Side-chain replacements in an antibody against a Microviridae nonstructural protein

A tyrosine on one of the target's helices was the most distinctive residue of the site, approached by loops from both antibody chains. The target was a nonstructural protein from unclassified Microviridae, possibly a single domain of it, and the binder was an Fv with a heavy chain (HC) and a light chain (LC). Nothing was measured: all structures and effects on binding were computed predictions.

Target sequence: MKLYAIKDKAMGFNSPFGANNNYHAQRMTADSMRDEKSLLSTHPEDYDLYELGEYDTDTGTIKPEVKFMNNLSDFKA

Starting antibody: VH: EVQLQQSGAELVRAGSSVKMSCKASGYTFTSRRMNWVKQRPGQGLEWIGYIRPGTGNTKYNEKFKGKTTLTVDKSSSTAYMQLRSLTSEDSAVYFCARDEITEKIFGMDYWGQGTTLTVSS VL: DIQMTQTTSSLSASLGDRVTISCRASQDDDIPVNWYQQKPDGTVSLLIYYTDDLASGVPSRFSGSGSGTDYSLTISNLEQEDIATYFCQQYDNNEYTFGGGTKLEIK

Numbering ran sequentially along each chain, and residues without HC or LC belong to the target. The tyrosine, Y23, met HC F106, LC I31 and LC P32. Nearby, HC E103 lay against the helical residues A30, D31 and R34, while HC R33 and HC R52 formed salt bridges with D74. Each mutant was made from the running best and compared with it.

The first mutant carried LC N94H in CDR-L3, where the asparagine had hydrogen-bonded to Q26, N70 and the backbone of M69. The replacement was predicted to be damaging and was dropped. The complex could not be modelled reliably; a bulkier ring may have been unable to reproduce the amide's bonding geometry.

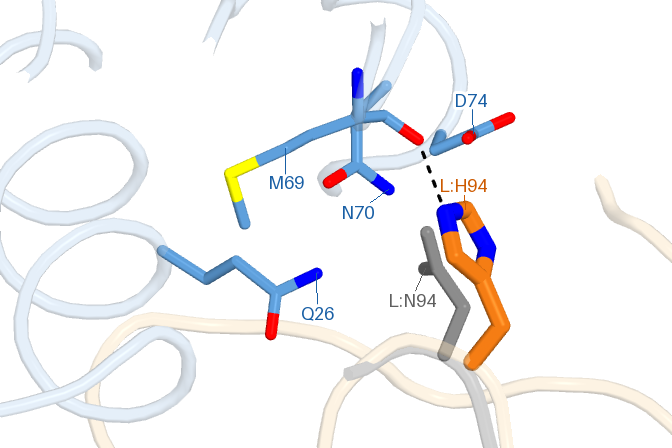
LC N94H with Q26, M69, N70 and D74, showing the old side chain in gray, the new in orange and target residues in blue. The close-ups each come from a single predicted structure, whose polar contacts are dashed; some don't hold up in repeat predictions, and the text doesn't count them.

HC I105M altered a CDR-H3 residue that had no consistent contact with the target. This mutant was expected to be a stronger binder and became the running best. The methionine also stayed clear of the target, but LC D30 gained hydrogen bonds to H24 and LC Y50 reached Y23, while several HC contacts with K76 disappeared. Any benefit was presumably indirect, perhaps through loop shape.

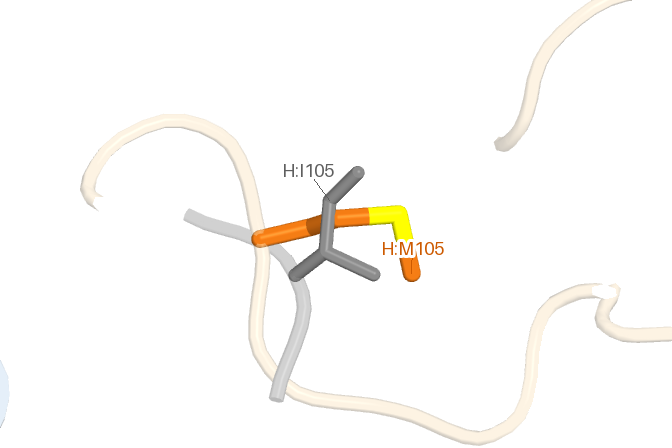
HC I105M, with no target residue near enough to be drawn.

HC N57D and LC N93D were introduced together, the former asparagine having made no lasting contact and the latter only grazing N22. The pair was predicted to be advantageous and was carried forward. HC D57 remained out of contact, whereas LC D93 formed a salt bridge with K67. Elsewhere, HC S31, HC R32 and HC I101 engaged K76, and LC N94 lost its bond to Q26. The gain could not be assigned to either replacement alone.

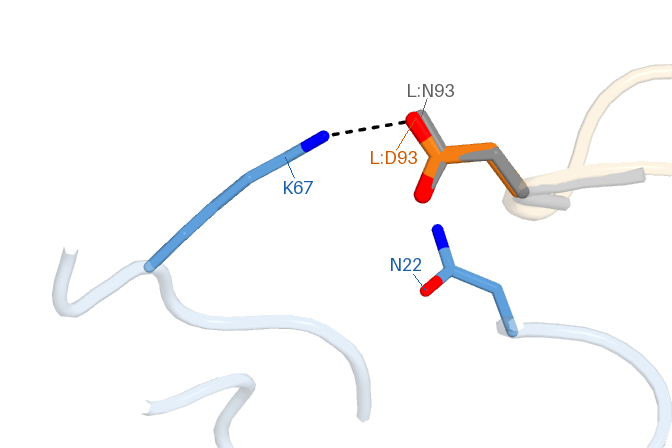
LC N93D beside N22 and K67.

Another mutant combined HC R32E, at an arginine resting against K76, with HC F106Y, at a ring lying across Y23, Q26 and R27. A far weaker binder was expected, and the pair was discarded. No dependable pose emerged. Although glutamate might seem to suit a lysine, either the charge reversal or an added hydroxyl in a crowded spot could have been responsible.

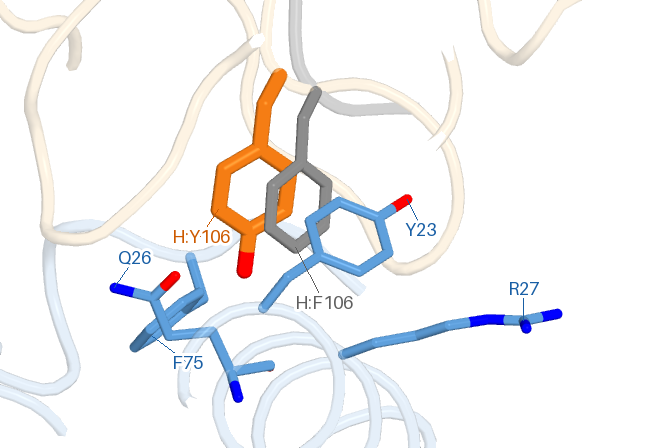
HC F106Y among Y23, Q26, R27 and F75.

HC I101M was paired with LC D29G. The isoleucine had touched F75 and made a main-chain hydrogen bond with K76, and the aspartate had a backbone-mediated bond with N21. Both were predicted to be tolerated together, without a gain, so the running best stood. The methionine additionally reached D74, and both bonds survived, probably because they relied on the binder's main chain.

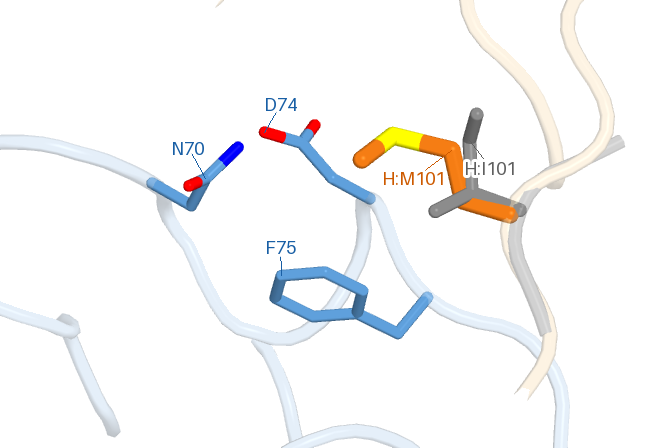
HC I101M with N70, D74 and F75.

LC D93P replaced the aspartate paired with K67. The change was predicted to be severely damaging and was not kept. Proline leaned against N22 and made no salt bridge. Since it also lacks a backbone NH and restricts the chain, it may have distorted CDR-L3 next to the hydrogen bonds of LC N94.

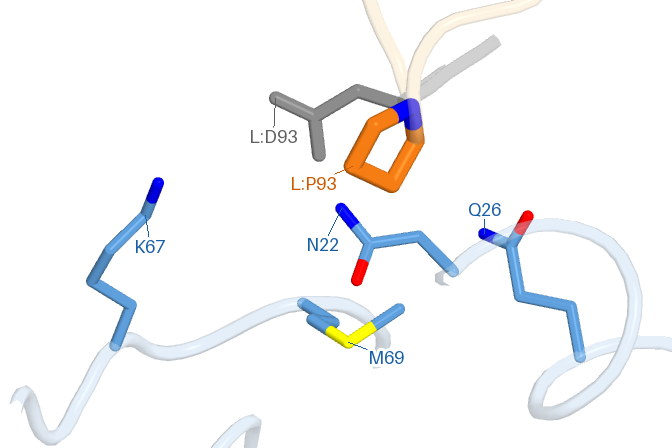
LC D93P with N22, Q26, K67 and M69.

HC I101L, at the residue contacting F75 and K76, came with LC Y91F, at a ring now touching Y23. The prediction was advantageous, making this mutant the running best. Leucine kept the earlier contacts and added D74, phenylalanine stayed against Y23, and HC F106 extended to F75. A snugger nonpolar fit around the two target rings was plausible, although the methionine mutant had gained similar contacts without benefit, and neither replacement was tested alone.

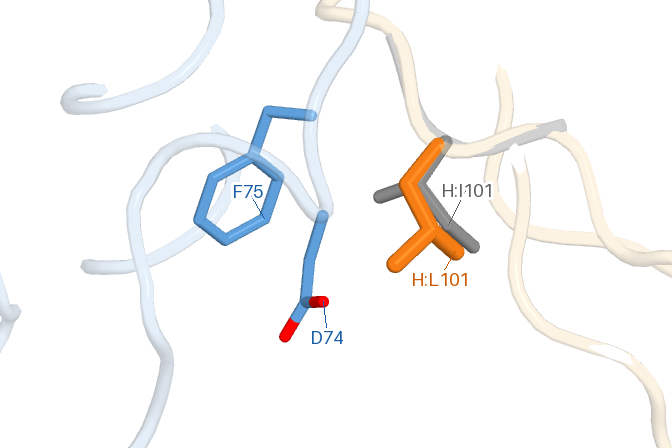
HC I101L next to D74 and F75.

HC R52S and HC E100S shortened an arginine salt-bridged to D74 and a glutamate that by then only brushed K76. The result was expected to be a weaker binder and was set aside. HC S52 still hydrogen-bonded to D74, but HC S100 made no regular contact. Despite new contacts with F68, N71 and A77, CDR-H3 lost interactions with K76 and R27. Giving up the charge pair may have contributed, as may a shift in that loop.

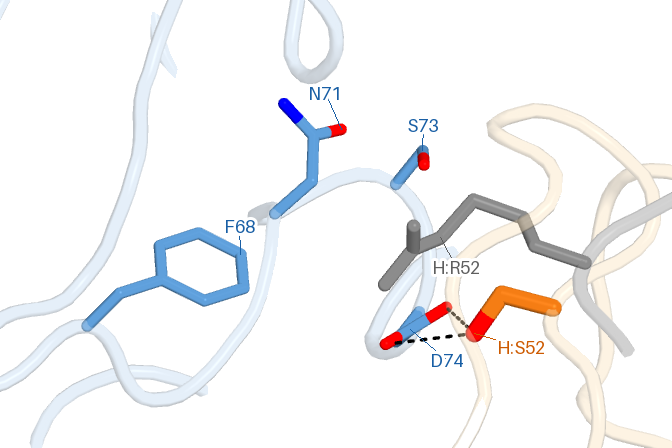
HC R52S with F68, N71, S73 and D74.

HC L101H and HC F106L changed two residues that shared F75; the leucine also met D74 and K76, and the phenylalanine Y23, Q26 and R27. This combination was predicted to be very damaging and was rejected. Histidine retained F75 and the K76 bond while exchanging D74 for Q26. HC L106 reached only Y23, which LC F91 no longer touched. A smaller side chain probably left the patch underfilled, though the polar histidine could share the blame.

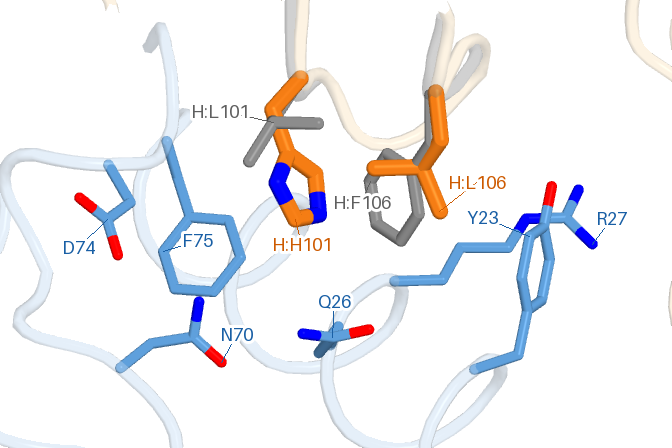
HC L101H and HC F106L with Y23, Q26, R27, N70, D74 and F75.

HC R52I replaced the arginine paired with D74, and LC P32Q the proline lying against Y23. The mutant was expected to be a much weaker binder, leaving the running best unchanged. Its placement on the target was uncertain. Isoleucine cannot pair with a carboxylate and glutamine lacks proline's compact rigidity, so either could have mattered.

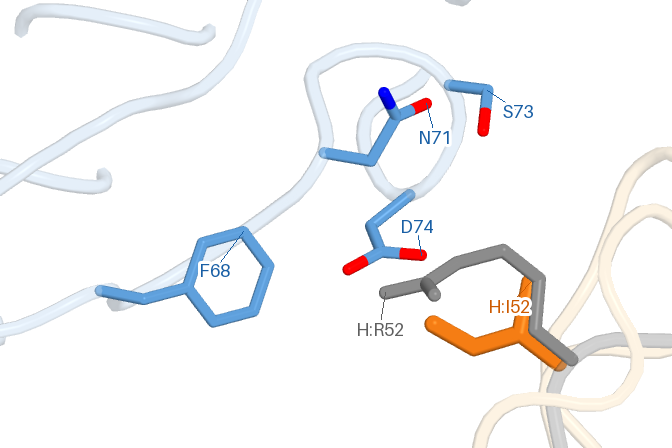
HC R52I, superimposed on the earlier design's pose, with F68, N71, S73 and D74.

LC D29Y put a large ring at the CDR-L1 position with a backbone bond to N21. It was predicted to be tolerated, with no real change, and was not adopted. The bond persisted, and LC D30 added another to N21. As with glycine, the side chain appeared to matter little.

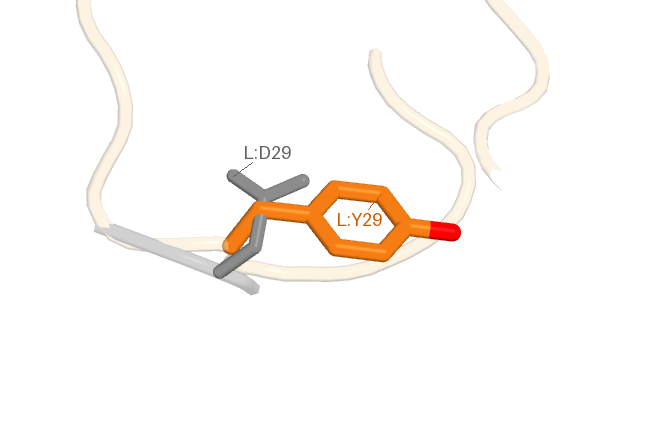
LC D29Y, with no target residue within drawing range.

HC T102L and LC D30Q enlarged a threonine touching K76 and an aspartate hydrogen-bonded to H24. Together they were predicted to be highly damaging and were abandoned. Leucine spread across F75, K76 and A77, while glutamine reached N20 and kept only the backbone bond with H24. However, HC L101 lost its bond to K76, and HC E103 its contacts with R27 and A30. The extra bulk may have displaced CDR-H3, so that new contacts came at the expense of established ones.

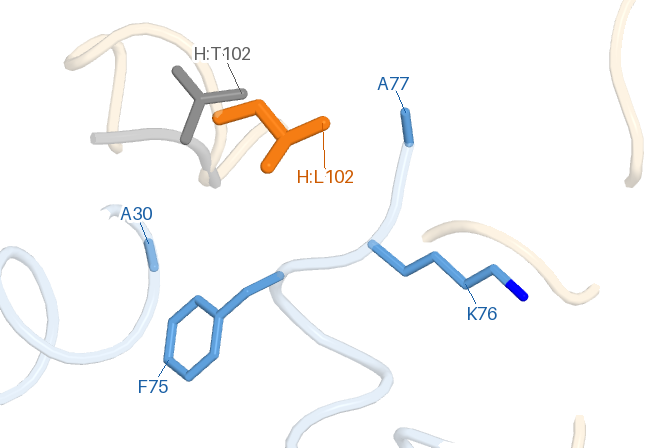
HC T102L with A30, F75, K76 and A77.

HC R32H replaced an arginine that lay against K76 despite their like charges. The mutant was expected to be neither a stronger nor a weaker binder, and the running best was retained. Histidine preserved the contact without the charge conflict, and HC E103 shifted from R34 to a salt bridge with R27. The repulsion had apparently cost little.

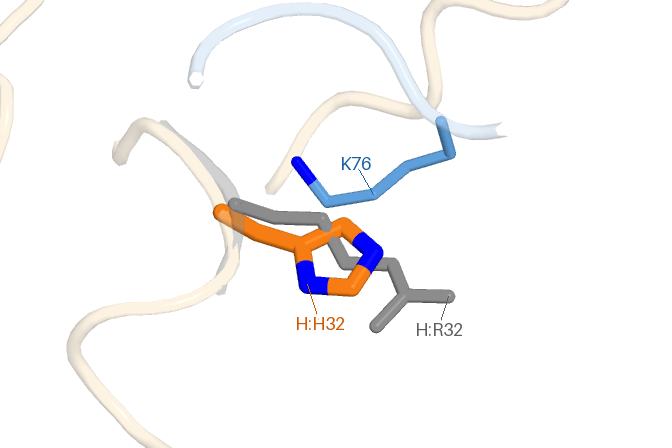
HC R32H beside K76.

LC D93N restored the original residue in place of the salt-bridge partner of K67. This reversion was predicted to be tolerated but no improvement, and was not taken up. Asparagine merely skimmed N22. The salt bridge therefore seemed dispensable, which suggested that proline's penalty arose from its shape and that HC N57D might have contributed to the earlier gain.

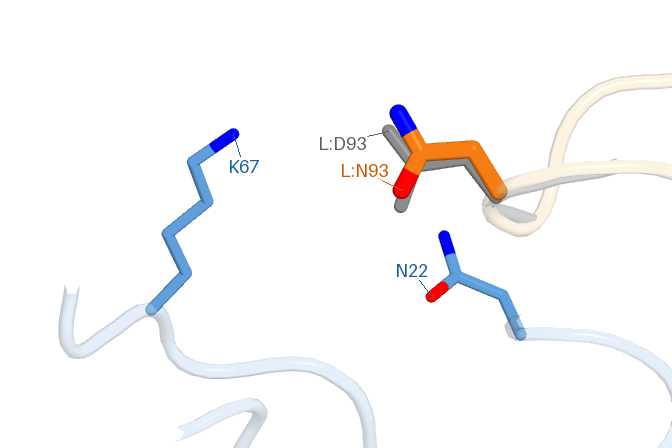
LC D93N with N22 and K67.

LC P32I and LC N94S altered the proline against Y23 and the asparagine bonded to N70 and the M69 backbone. The pair was predicted to be severely damaging and was dropped. No trustworthy complex was obtained. Serine may have been too short to bridge both partners, or isoleucine may have reshaped CDR-L1.

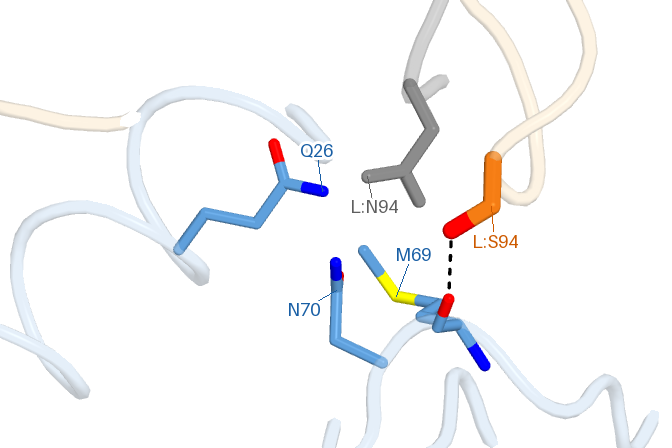
LC N94S with Q26, M69 and N70.

The overall best carried HC N57D, HC I101L, HC I105M, LC Y91F and LC N93D. It was expected to be a far stronger binder than the starting antibody, and its interface was modelled with confidence.

Final antibody: VH: EVQLQQSGAELVRAGSSVKMSCKASGYTFTSRRMNWVKQRPGQGLEWIGYIRPGTGDTKYNEKFKGKTTLTVDKSSSTAYMQLRSLTSEDSAVYFCARDELTEKMFGMDYWGQGTTLTVSS VL: DIQMTQTTSSLSASLGDRVTISCRASQDDDIPVNWYQQKPDGTVSLLIYYTDDLASGVPSRFSGSGSGTDYSLTISNLEQEDIATYFCQQFDDNEYTFGGGTKLEIK

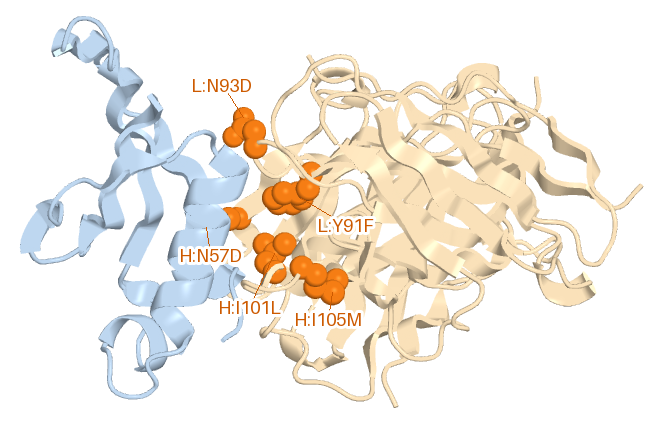
The final complex, with the target in pale blue, the binder in pale orange and side chains differing from the start as orange spheres.

Overall, the predictions favored nonpolar cover for Y23 and F75, supplied by phenylalanine at HC 106 and LC 91, proline at LC 32 and leucine at HC 101. They also favored asparagine at LC 94 for M69 and N70, arginine at HC 52 facing D74, a small residue at HC 102 beside K76, and aspartate at LC 30 for H24. Most of these preferences rested on paired replacements and remained tentative, while HC R33, HC E103 and LC Y50 made persistent contacts but were never varied. Methionine at HC 105 was favored without touching the target. LC 29 accepted very different sizes, HC 32 accepted histidine, and LC 93 either aspartate or asparagine. The clearest things to avoid were proline at LC 93 and histidine at LC 94, followed by combinations that disturbed HC F106, LC P32 or the main-chain bond between CDR-H3 and K76.